# Antibody Fv variants against Streptomyces flavin reductase

Target, Streptomyces flavin reductase: MAGIVTAGQHGQHGPQAGARSGRADESSFRRAMGTFGTGVAVVTTTGPGGPYATTVNSLTSVSLEPPLLLVCLKKGARTAAAVSAAGAFTVSVLSAGQAGTAARLAASGRPSGERALEGIPHRPGWHGIPVLSGSLSHFGCRVERELPGGDHTIFLGRVHELGTAPDDEPLLYYRGQFARLG

Starting Fv, numbered sequentially along each chain: VH: QVQLVQSGAEVKKPGASVKVSCRASGYDFTNQGISWVRQAPGQGLEWMGWINMLDGFTDYSQKLQGRVTMTTDTSTNTVYMELRTLQSDDTAVYYCARWAIFELLYSYNYDMDVWGQGTTVTVSS VL: DVVMTQSPLSLPVTLGQPASISCRSSQSLVDEDGDIVLNWFQQGPGQSPRRLIYKASNRASGVPDRFSGSGSGTDFTLKISRVEAEDVGVYYCMQLVQQPYTFGGGTKVEIK

Co-folded model of the target and the binder:
């Protein structure tokens, strides 16, 4: 839940004297973390019941040697279970024109199974795992390690294949909203 | 403050169409969706469909497929819901409500958190 | 379609006493992300609905702490720990896991 952001109050009182400092409750955490602009990506994998896909903004690079990245997927998510079971996943980094795809693959009630990517252009990538067409780049990964991260699982991926597309603008995420380079 | 303000009551004859407006204010209209819900007299609530402001995608309940169209006018921050081939059992109060387009880490849950005041549509001979 | 069944249909209550409303779904309301996507709404007389609870147990902003939601799988409960006069109206559960999104039939809460 992204909280409604209001102008900061100065000179607040309570357990601390600093303005806008406080406890790390969910609303405050969401608001503070939302100031960190990110790209947007889709994690895909395969498994029984068809392809699995979900939108994330939790992508980060980890290492050049070996080439490692990570993504964070919510515990209990079907895509998280499928990535764990497959031991492999693909990350497709989205372009600005893919905001609708990003929203769809993040939505509750989205189609599942063989229809999960219906109407979303894609092709088979490393180990047959879908790569979304029109993405800025993609990374075909083997799961190197799974780490607990509270209500998420951190998937450390070793990159075995990658590609980039011609220049296009990135899809961005800032303060709980999609954005574009200005 | 966030508000959804709907157009006024309508009286229609069977076979006609109605177009109800829902004007949004107090937030970035183009970053959210709008859902429509109706309530026949003395009855419960029925979801009709929604429109995604990011790409204009619409998705309608199967019951209403072919009779309903939702559109936007971003210059006035307004969503329109048009229901065609009206019958007497389309008599209802029609509500618009804000809708979550997506939920990523650090998103606020917008699933019908703000509702319009309702528009009464009466279909009678 | 996911069928949502509420009980009771009518719930006369005494001010200051607890109240409990049941909602049952014809299938699991757990979505692709592992969330339980079940919302509760209250509609006061002559008013638009307002959201009370989202994702089964999360209280919406501005909703008094006497309201709580619980449940899992297919069985859900809205509780009011101490009913106040402003709590009259019709309460609806709604699933948001599978289109068409569907509401329960409603529970009318009245003061005795």
């Amino acid at each position: 839940m992204a909280g409604i952001v209001t102008a900061g109050q100065h000179g607040q009182h309570g357990p601390q004297a600093g303005a806008r400092s406080g406890r790390a409750d969910e609303s405050s955490f969401r608001r503070a973390m939302g100031t960190f602009g990110t790209g947007v990506a889709v994690v895909t994998t395969t498994g029984p019941g068809g392809p699995y896909a979900t939108t994330v903004n939790s992508l980060t690079s980890v290492s050049l040697e070996p080439p490692l990245l990570l993504v964070c997927l919510k515990k209990g998510a079907r895509t998280a279970a499928a990535v764990s079971a497959a031991g492999a996943f693909t990350v497709s980094v989205l372009s600005a024109g893919q905001a609708g795809t990003a929203a769809r693959l993040a939505a509750s009630g989205r189609p599942s199974g063989e229809r999960a990517l219906e109407g979303i252009p894609h092709r088979p990538g490393w180990h047959g795992i879908p790569v979304l067409s029109g993405s800025l780049s993609h990374f075909g990964c083997r799961v190197e390690r799974e780490l607990p991260g509270g209500d998420h699982t951190i998937f450390l991926g070793r990159v075995h294949e990658l590609g980039t597309a011609p220049d296009d603008e990135p899809l961005l995420y800032y303060r709980g909203q999609f954005a574009r380079l200005g | 403050q966030v508000q959804l303000v709907q157009s006024g009551a309508e009286v229609k004859k069977p076979g006609a169409s109605v177009k109800v407006s829902c004007r949004a204010s107090g937030y970035d209209f183009t970053n959210q969706g709008i859902s429509w819900v109706r309530q026949a007299p003395g009855q419960g609530l029925e979801w009709m469909g929604w429109i995604n402001m990011l790409d204009g995608f619409t998705d309608y309940s199967q019951k209403l497929q072919g009779r309903v169209t939702m559109t936007t006018d971003t210059s006035t921050n307004t969503v329109y819901m048009e229901l065609r081939t009206l019958q007497s059992d389309d008599t209802a109060v029609y509500y618009c409500a804000r809708w979550a387009i997506f939920e990523l880490l650090y998103s606020y849950n917008y699933d019908m958190d703000v509702w319009g005041q309702g528009t009464t549509v009466t279909v009678s001979s | 379609d996911v069928v949502m069944t509420q009980s009771p249909l009518s719930l006369p209550v005494t001010l200051g006493q607890p109240a409990s409303i049941s909602c049952r779904s014809s299938q699991s309301l757990v979505d692709e992300d592992g969330d339980i996507v079940l919302n509760w709404f209250q509609q006061g007389p002559g008013q638009s609905p307002r959201r009370l609870i989202y994702k089964a147990s999360n209280r919406a902003s501005g909703v008094p702490d006497r309201f709580s939601g619980s449940g899992s799988g297919t069985d859900f409960t809205l509780k009011i720990s101490r009913v106040e006069a402003e709590d009259v109206g019709v309460y609806y559960c709604m699933q948001l896991v599978q289109q068409p999104y569907t509401f329960g039939g409603g529970t009318k809460v009245e003061i005795k």

All structures and binding outcomes here are model predictions, not measurements.

## Heavy-chain F102W and Y108S

With heavy-chain F102W and Y108S, both in CDR-H3, the binder is predicted to perform about like the starting design, which remains the current lead. F102 lies against target A103, A106, Y173 and F178. Tryptophan keeps these contacts except Y173, and in the shifted pose heavy-chain S107 loses its hydrogen bond to that tyrosine. Neither residue at heavy-chain 108 makes steady contact.

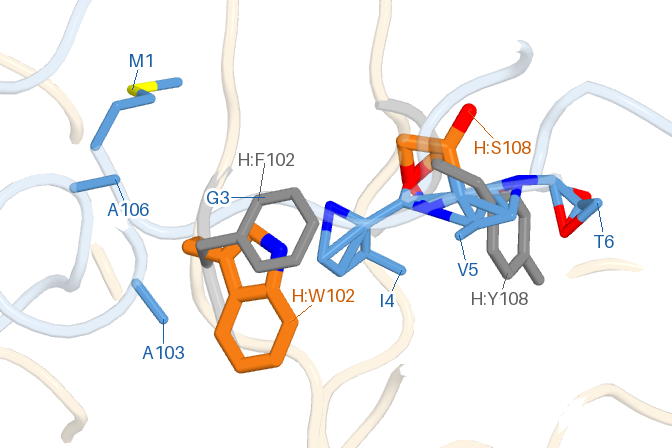
Heavy-chain F102W and Y108S with target A103 and A106, showing old side chains in gray, new ones in orange and target residues in blue. These views use one predicted model apiece and draw its polar contacts as dashes; the text goes by what most predictions agree on, which may be fewer bonds.

## Heavy-chain S107N and light-chain Q99Y

If you make heavy-chain S107N and light-chain Q99Y, predicted binding goes up, and this becomes the current lead. In CDR-H3, N107 keeps the backbone hydrogen bond to target R30 but loses serine's bond to target Y173.

In CDR-L3, Q99 has no steady partner, whereas tyrosine rests against target loop residues G109 and P111 and forms a backbone-to-backbone hydrogen bond with G109. Heavy-chain W50 and D55 also gain contact with target A103 and A99, respectively. A flat ring suits a glycine and proline surface, but the trial does not separate the swaps.

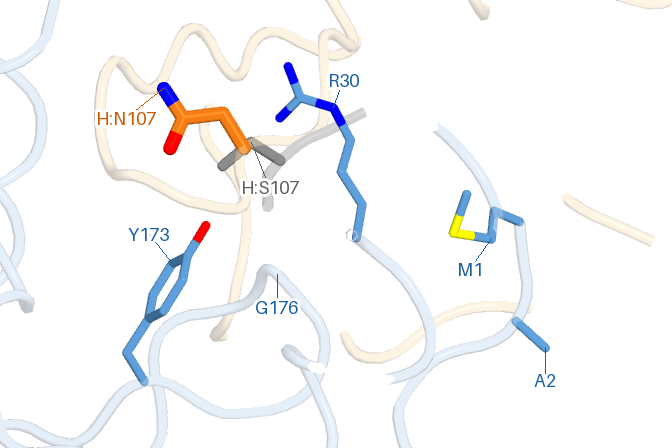
Heavy-chain S107N with target R30, Y173 and G176.

## Heavy-chain L54M

The verdict on heavy-chain L54M is a predicted improvement, and it becomes the current lead. Leucine at this CDR-H2 position touches target A99 and F178. Methionine keeps A99 and trades F178 for L171, A179 and R180, while heavy-chain N31 picks up F178 and hydrogen-bonds to its backbone. The longer, flexible side chain probably reaches further across this largely nonpolar patch.

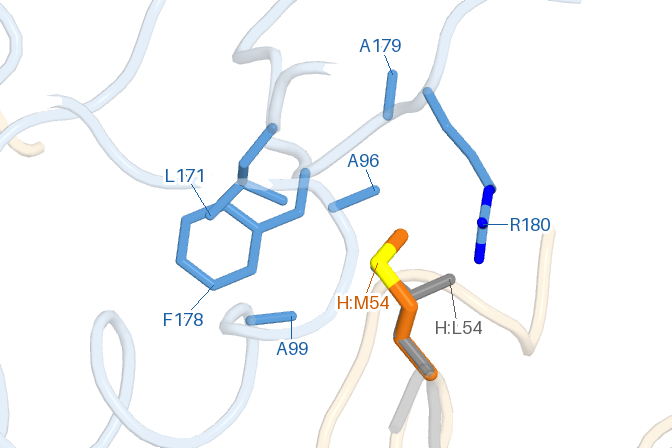
Heavy-chain L54M with target A99, L171, F178, A179 and R180.

## Heavy-chain M54I and F57W

With heavy-chain M54I and F57W, the binder is predicted to fall far short of the current lead. Isoleucine contacts target A99, G100 and F178, giving up methionine's longer reach. F57, also in CDR-H2, covers target G100, R104 and I120, but tryptophan only grazes R104.

The pose shifts, and although CDR-H3 gains contacts, heavy-chain W50, N52 and D55 lose interactions with the target helix spanning A99 to R104. Either swap could be unseating CDR-H2.

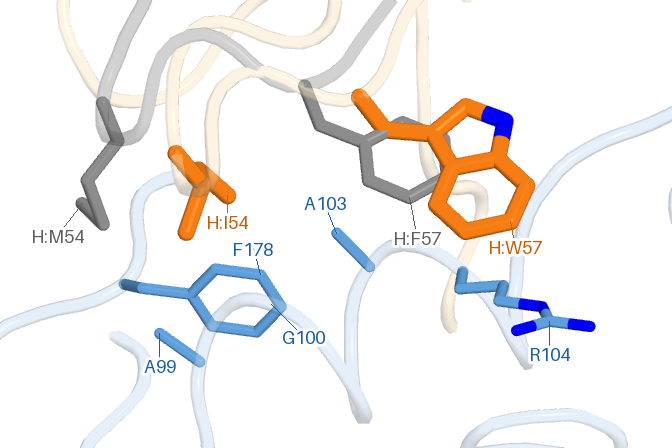
Heavy-chain M54I and F57W with target A99, G100, R104 and F178, the old binder overlaid on the new pose.

## Heavy-chain D55I and light-chain D35H

If you make heavy-chain D55I and light-chain D35H, predicted binding drops sharply, and the model cannot place the binder reliably. In the current lead, D55 in CDR-H2 hydrogen-bonds to the backbone of target A99 and G100, and D35 in CDR-L1 forms a salt bridge with target K74. Isoleucine has no polar side-chain group and histidine no negative charge, so either loss could matter.

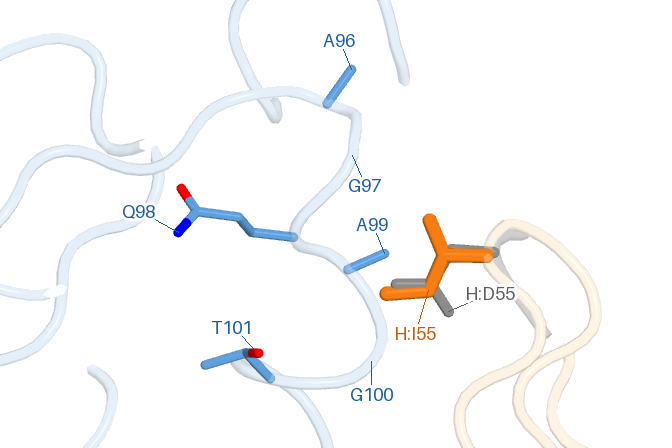
Heavy-chain D55I overlaid on the earlier pose, with target A99, G100 and T101.

## Light-chain Y101F

Light-chain Y101F gives a binder predicted to be weaker than the current lead. This CDR-L3 tyrosine hydrogen-bonds to the backbone of target S108. Phenylalanine lacks the hydroxyl and settles against target G109 instead. The pose moves and light-chain Y99 loses its hold on G109, despite a new salt bridge between heavy-chain E103 and target R30. The hydroxyl appears to keep CDR-L3 aligned with the target loop.

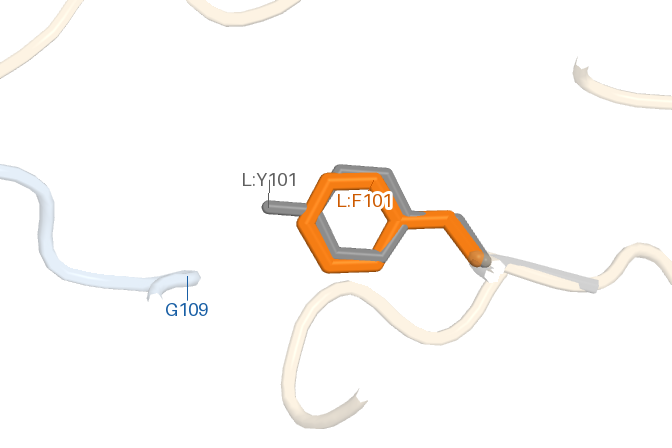
Light-chain Y101F with target G109, the old binder overlaid on the new pose.

## Heavy-chain D55S and light-chain Y101W

With heavy-chain D55S and light-chain Y101W, the binder is predicted to do much worse than the current lead, and no dependable pose emerges. Serine is shorter than aspartate and uncharged, so it may not sustain the bonds to target A99 and G100. Tryptophan, like phenylalanine, lacks the hydroxyl that reaches target S108. Both swaps alter groups that bond to target backbone, and their effects cannot be separated.

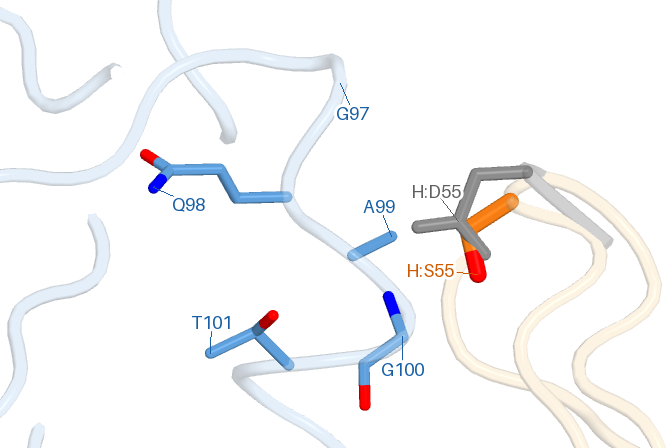
Heavy-chain D55S overlaid on the earlier pose, with target A99, G100 and T101.

## Heavy-chain F102L and light-chain E32Q

If you make heavy-chain F102L and light-chain E32Q, predicted binding stays about level, and the current lead is kept. In a shifted pose, leucine gives up the ring's contacts with target A103 and F178 and only brushes Y173.

In CDR-L1, glutamine loses the salt bridge to target R78 but keeps the backbone bond to it and still lies along R78 and R110. It also adds a hydrogen bond to the target R110 backbone, which may offset the losses.

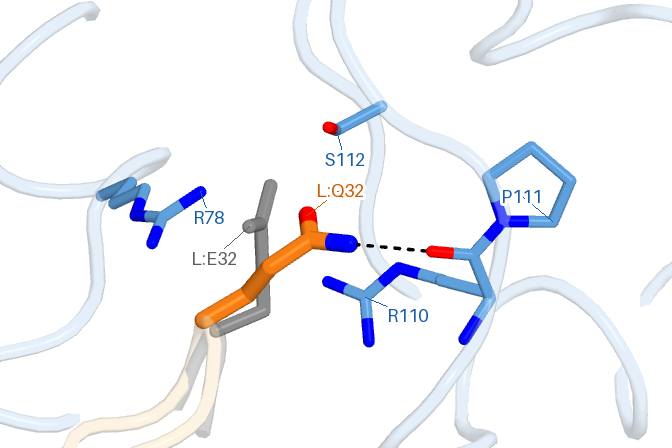
Light-chain E32Q with target R78, R110, P111 and S112.

## Heavy-chain F57W and light-chain L96T

The verdict on heavy-chain F57W with light-chain L96T is a large predicted loss. Tryptophan keeps target R104 but not G100 or I120, and heavy-chain W50, N52 and M54 lose contacts along the same helix. In CDR-L3, L96 shares a backbone hydrogen bond with target G109, which threonine hardly reaches. Light-chain E32 gains a bond to target S112.

CDR-H2 loosens in both F57W trials, suggesting that the larger ring fits poorly, though neither tests it alone.

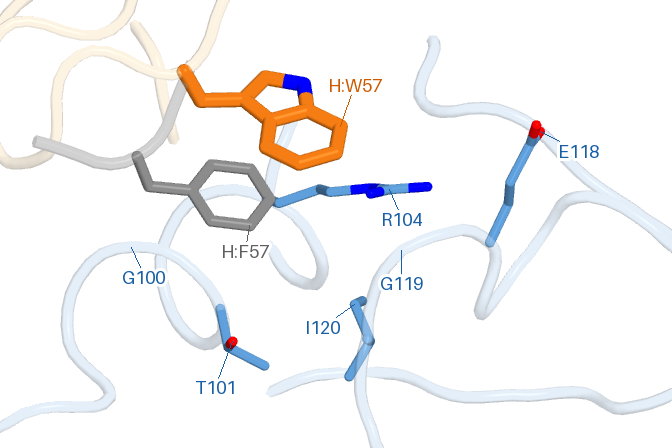
Heavy-chain F57W with target G100, R104 and I120.

## Heavy-chain F57D and L105I

With heavy-chain F57D and L105I, the binder is predicted to trail the current lead by a wide margin. Aspartate finds no steady partner, even with target R104 available in this region. The pose shifts, and heavy-chain W50, N52 and D55 again lose interactions with the helix. Leucine and isoleucine at 105 in CDR-H3 both just skim target N57, so the missing ring is the likelier cause.

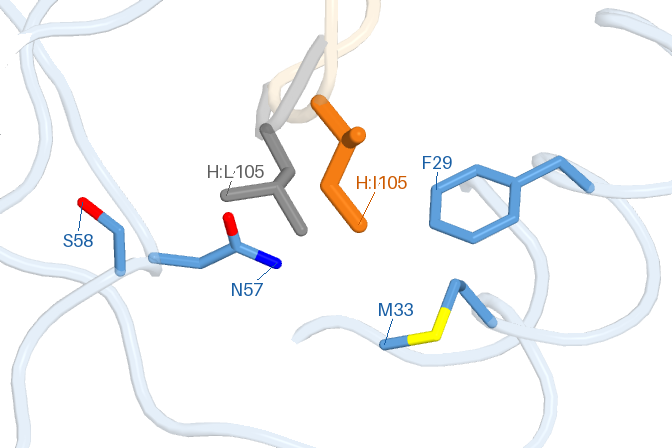
Heavy-chain L105I with target F29, M33 and N57.

## Heavy-chain Y110A and light-chain E32S

If you make heavy-chain Y110A and light-chain E32S, predicted binding goes down. Serine keeps the backbone bond and contact with target R78 but loses the salt bridge and the contact with target R110. Heavy-chain D59 also leaves target R104.

Since the E32Q variant holds level, length may matter more than charge here. Heavy-chain 110 makes no steady target contact either way, but removing its ring could affect the shape of CDR-H3.

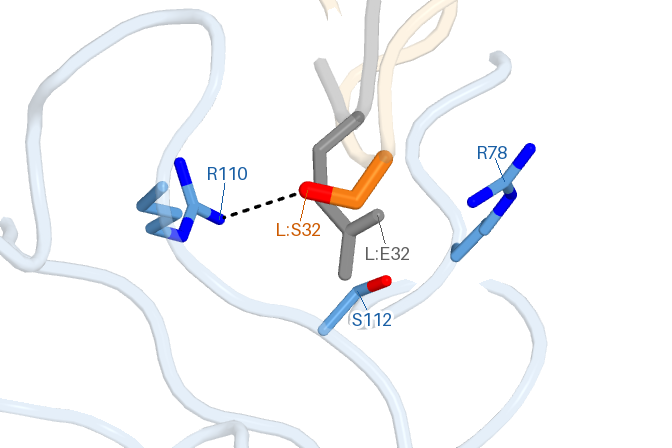
Light-chain E32S with target R78, R110 and S112.

## Light-chain L96H

Light-chain L96H gives a predicted weaker binder. Histidine contacts target S108 and hydrogen-bonds to its backbone, but light-chain 96 and Y99 both lose their backbone bonds to target G109. Heavy-chain D59 and F102 also lose contact with target R104 and A103, respectively. As threonine also loses the G109 bond, leucine probably helps position the CDR-L3 backbone.

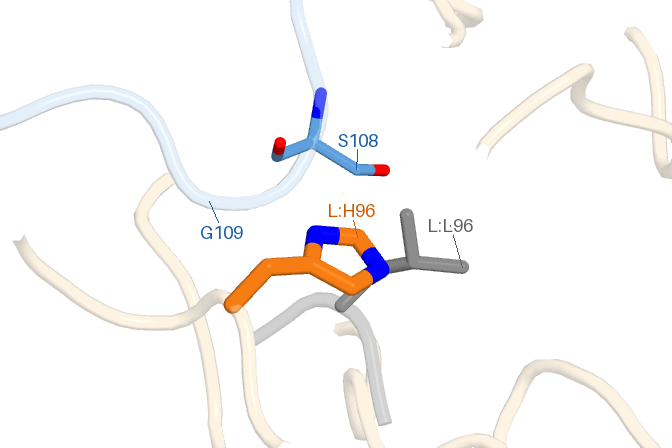
Light-chain L96H with target S108 and G109.

## Heavy-chain M54Q and F57H

With heavy-chain M54Q and F57H, the binder is predicted to perform far below the current lead, and its placement is too uncertain to read contacts from. Both swaps roughly preserve size while adding polarity. That plausibly suits neither the target A99, L171 and A179 patch under methionine nor the G100 and I120 surface under phenylalanine.

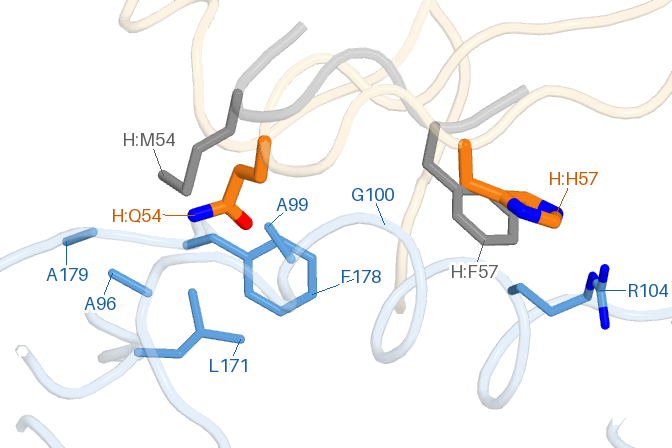
Heavy-chain M54Q and F57H overlaid on the earlier pose, with target A99, G100, R104, L171 and A179.

## Heavy-chain N31G and light-chain V97A

If you make heavy-chain N31G and light-chain V97A, predicted binding rises, and this becomes the current lead. In CDR-H1, N31 contacts target Q177 and F178 and bonds to the F178 backbone, while glycine only grazes them. Valine and alanine at 97 in CDR-L3 both sit at the fringe of target G109. The contacts do not explain the gain.

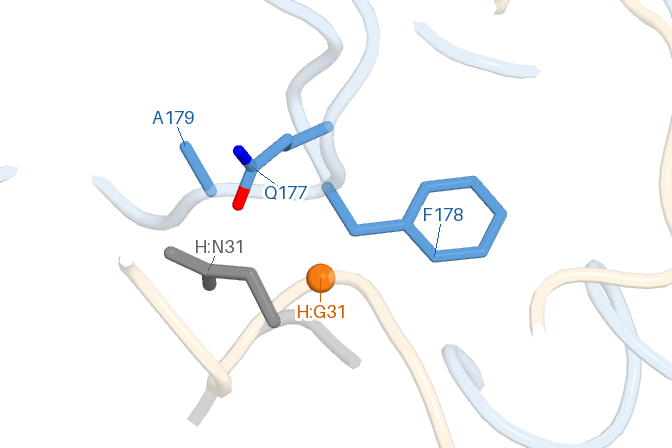
Heavy-chain N31G with target Q177, F178 and A179.

## Final design

The best design carries heavy-chain N31G, L54M and S107N with light-chain V97A and Q99Y. It is predicted to bind far better than the start, with a confidently modelled interface.

Final sequence: VH: QVQLVQSGAEVKKPGASVKVSCRASGYDFTGQGISWVRQAPGQGLEWMGWINMMDGFTDYSQKLQGRVTMTTDTSTNTVYMELRTLQSDDTAVYYCARWAIFELLYNYNYDMDVWGQGTTVTVSS VL: DVVMTQSPLSLPVTLGQPASISCRSSQSLVDEDGDIVLNWFQQGPGQSPRRLIYKASNRASGVPDRFSGSGSGTDFTLKISRVEAEDVGVYYCMQLAQYPYTFGGGTKVEIK

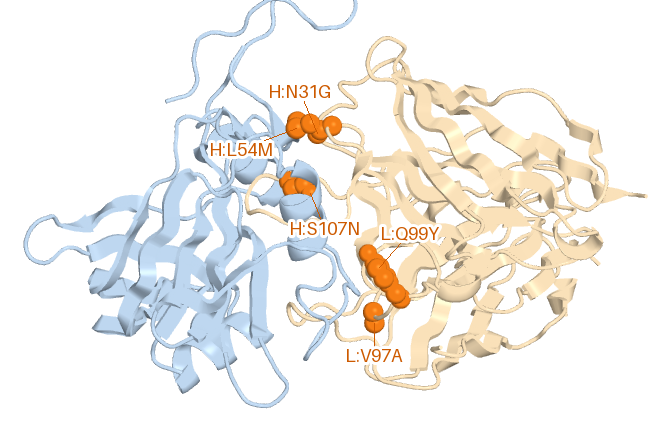
The final complex, with the target pale blue, the binder pale orange and side chains that differ from the start as orange spheres.

## What this target wants

At the target's A99 to R104 helix and the neighboring strand, the predictions favor heavy-chain CDR-H2 with a flexible, nonpolar methionine at 54, a backbone-bonding aspartate at 55 and a phenylalanine at 57. Every variant changing 55 or 57 fares far worse, though always with a second swap present.

At the target's S108 to P111 loop, they favor light-chain L96 and Y99 bonded to G109, and Y101 with its hydroxyl on S108. Avoid histidine at 96 and phenylalanine at 101. Acidic light-chain residues 32, 33 and 35 meet target R78, R110 and K74, respectively. Position 32 appears to accept glutamine more readily than short serine.

Heavy-chain 104 to 107 stay in the interface, with nonpolar and aromatic side chains against target F29, M33, V56 and Y173 and backbone bonds to R30. Heavy-chain 102 appears to tolerate tryptophan or leucine. Overall, the predictions disfavor swaps that gain a local contact while unseating CDR-H2 or CDR-L3.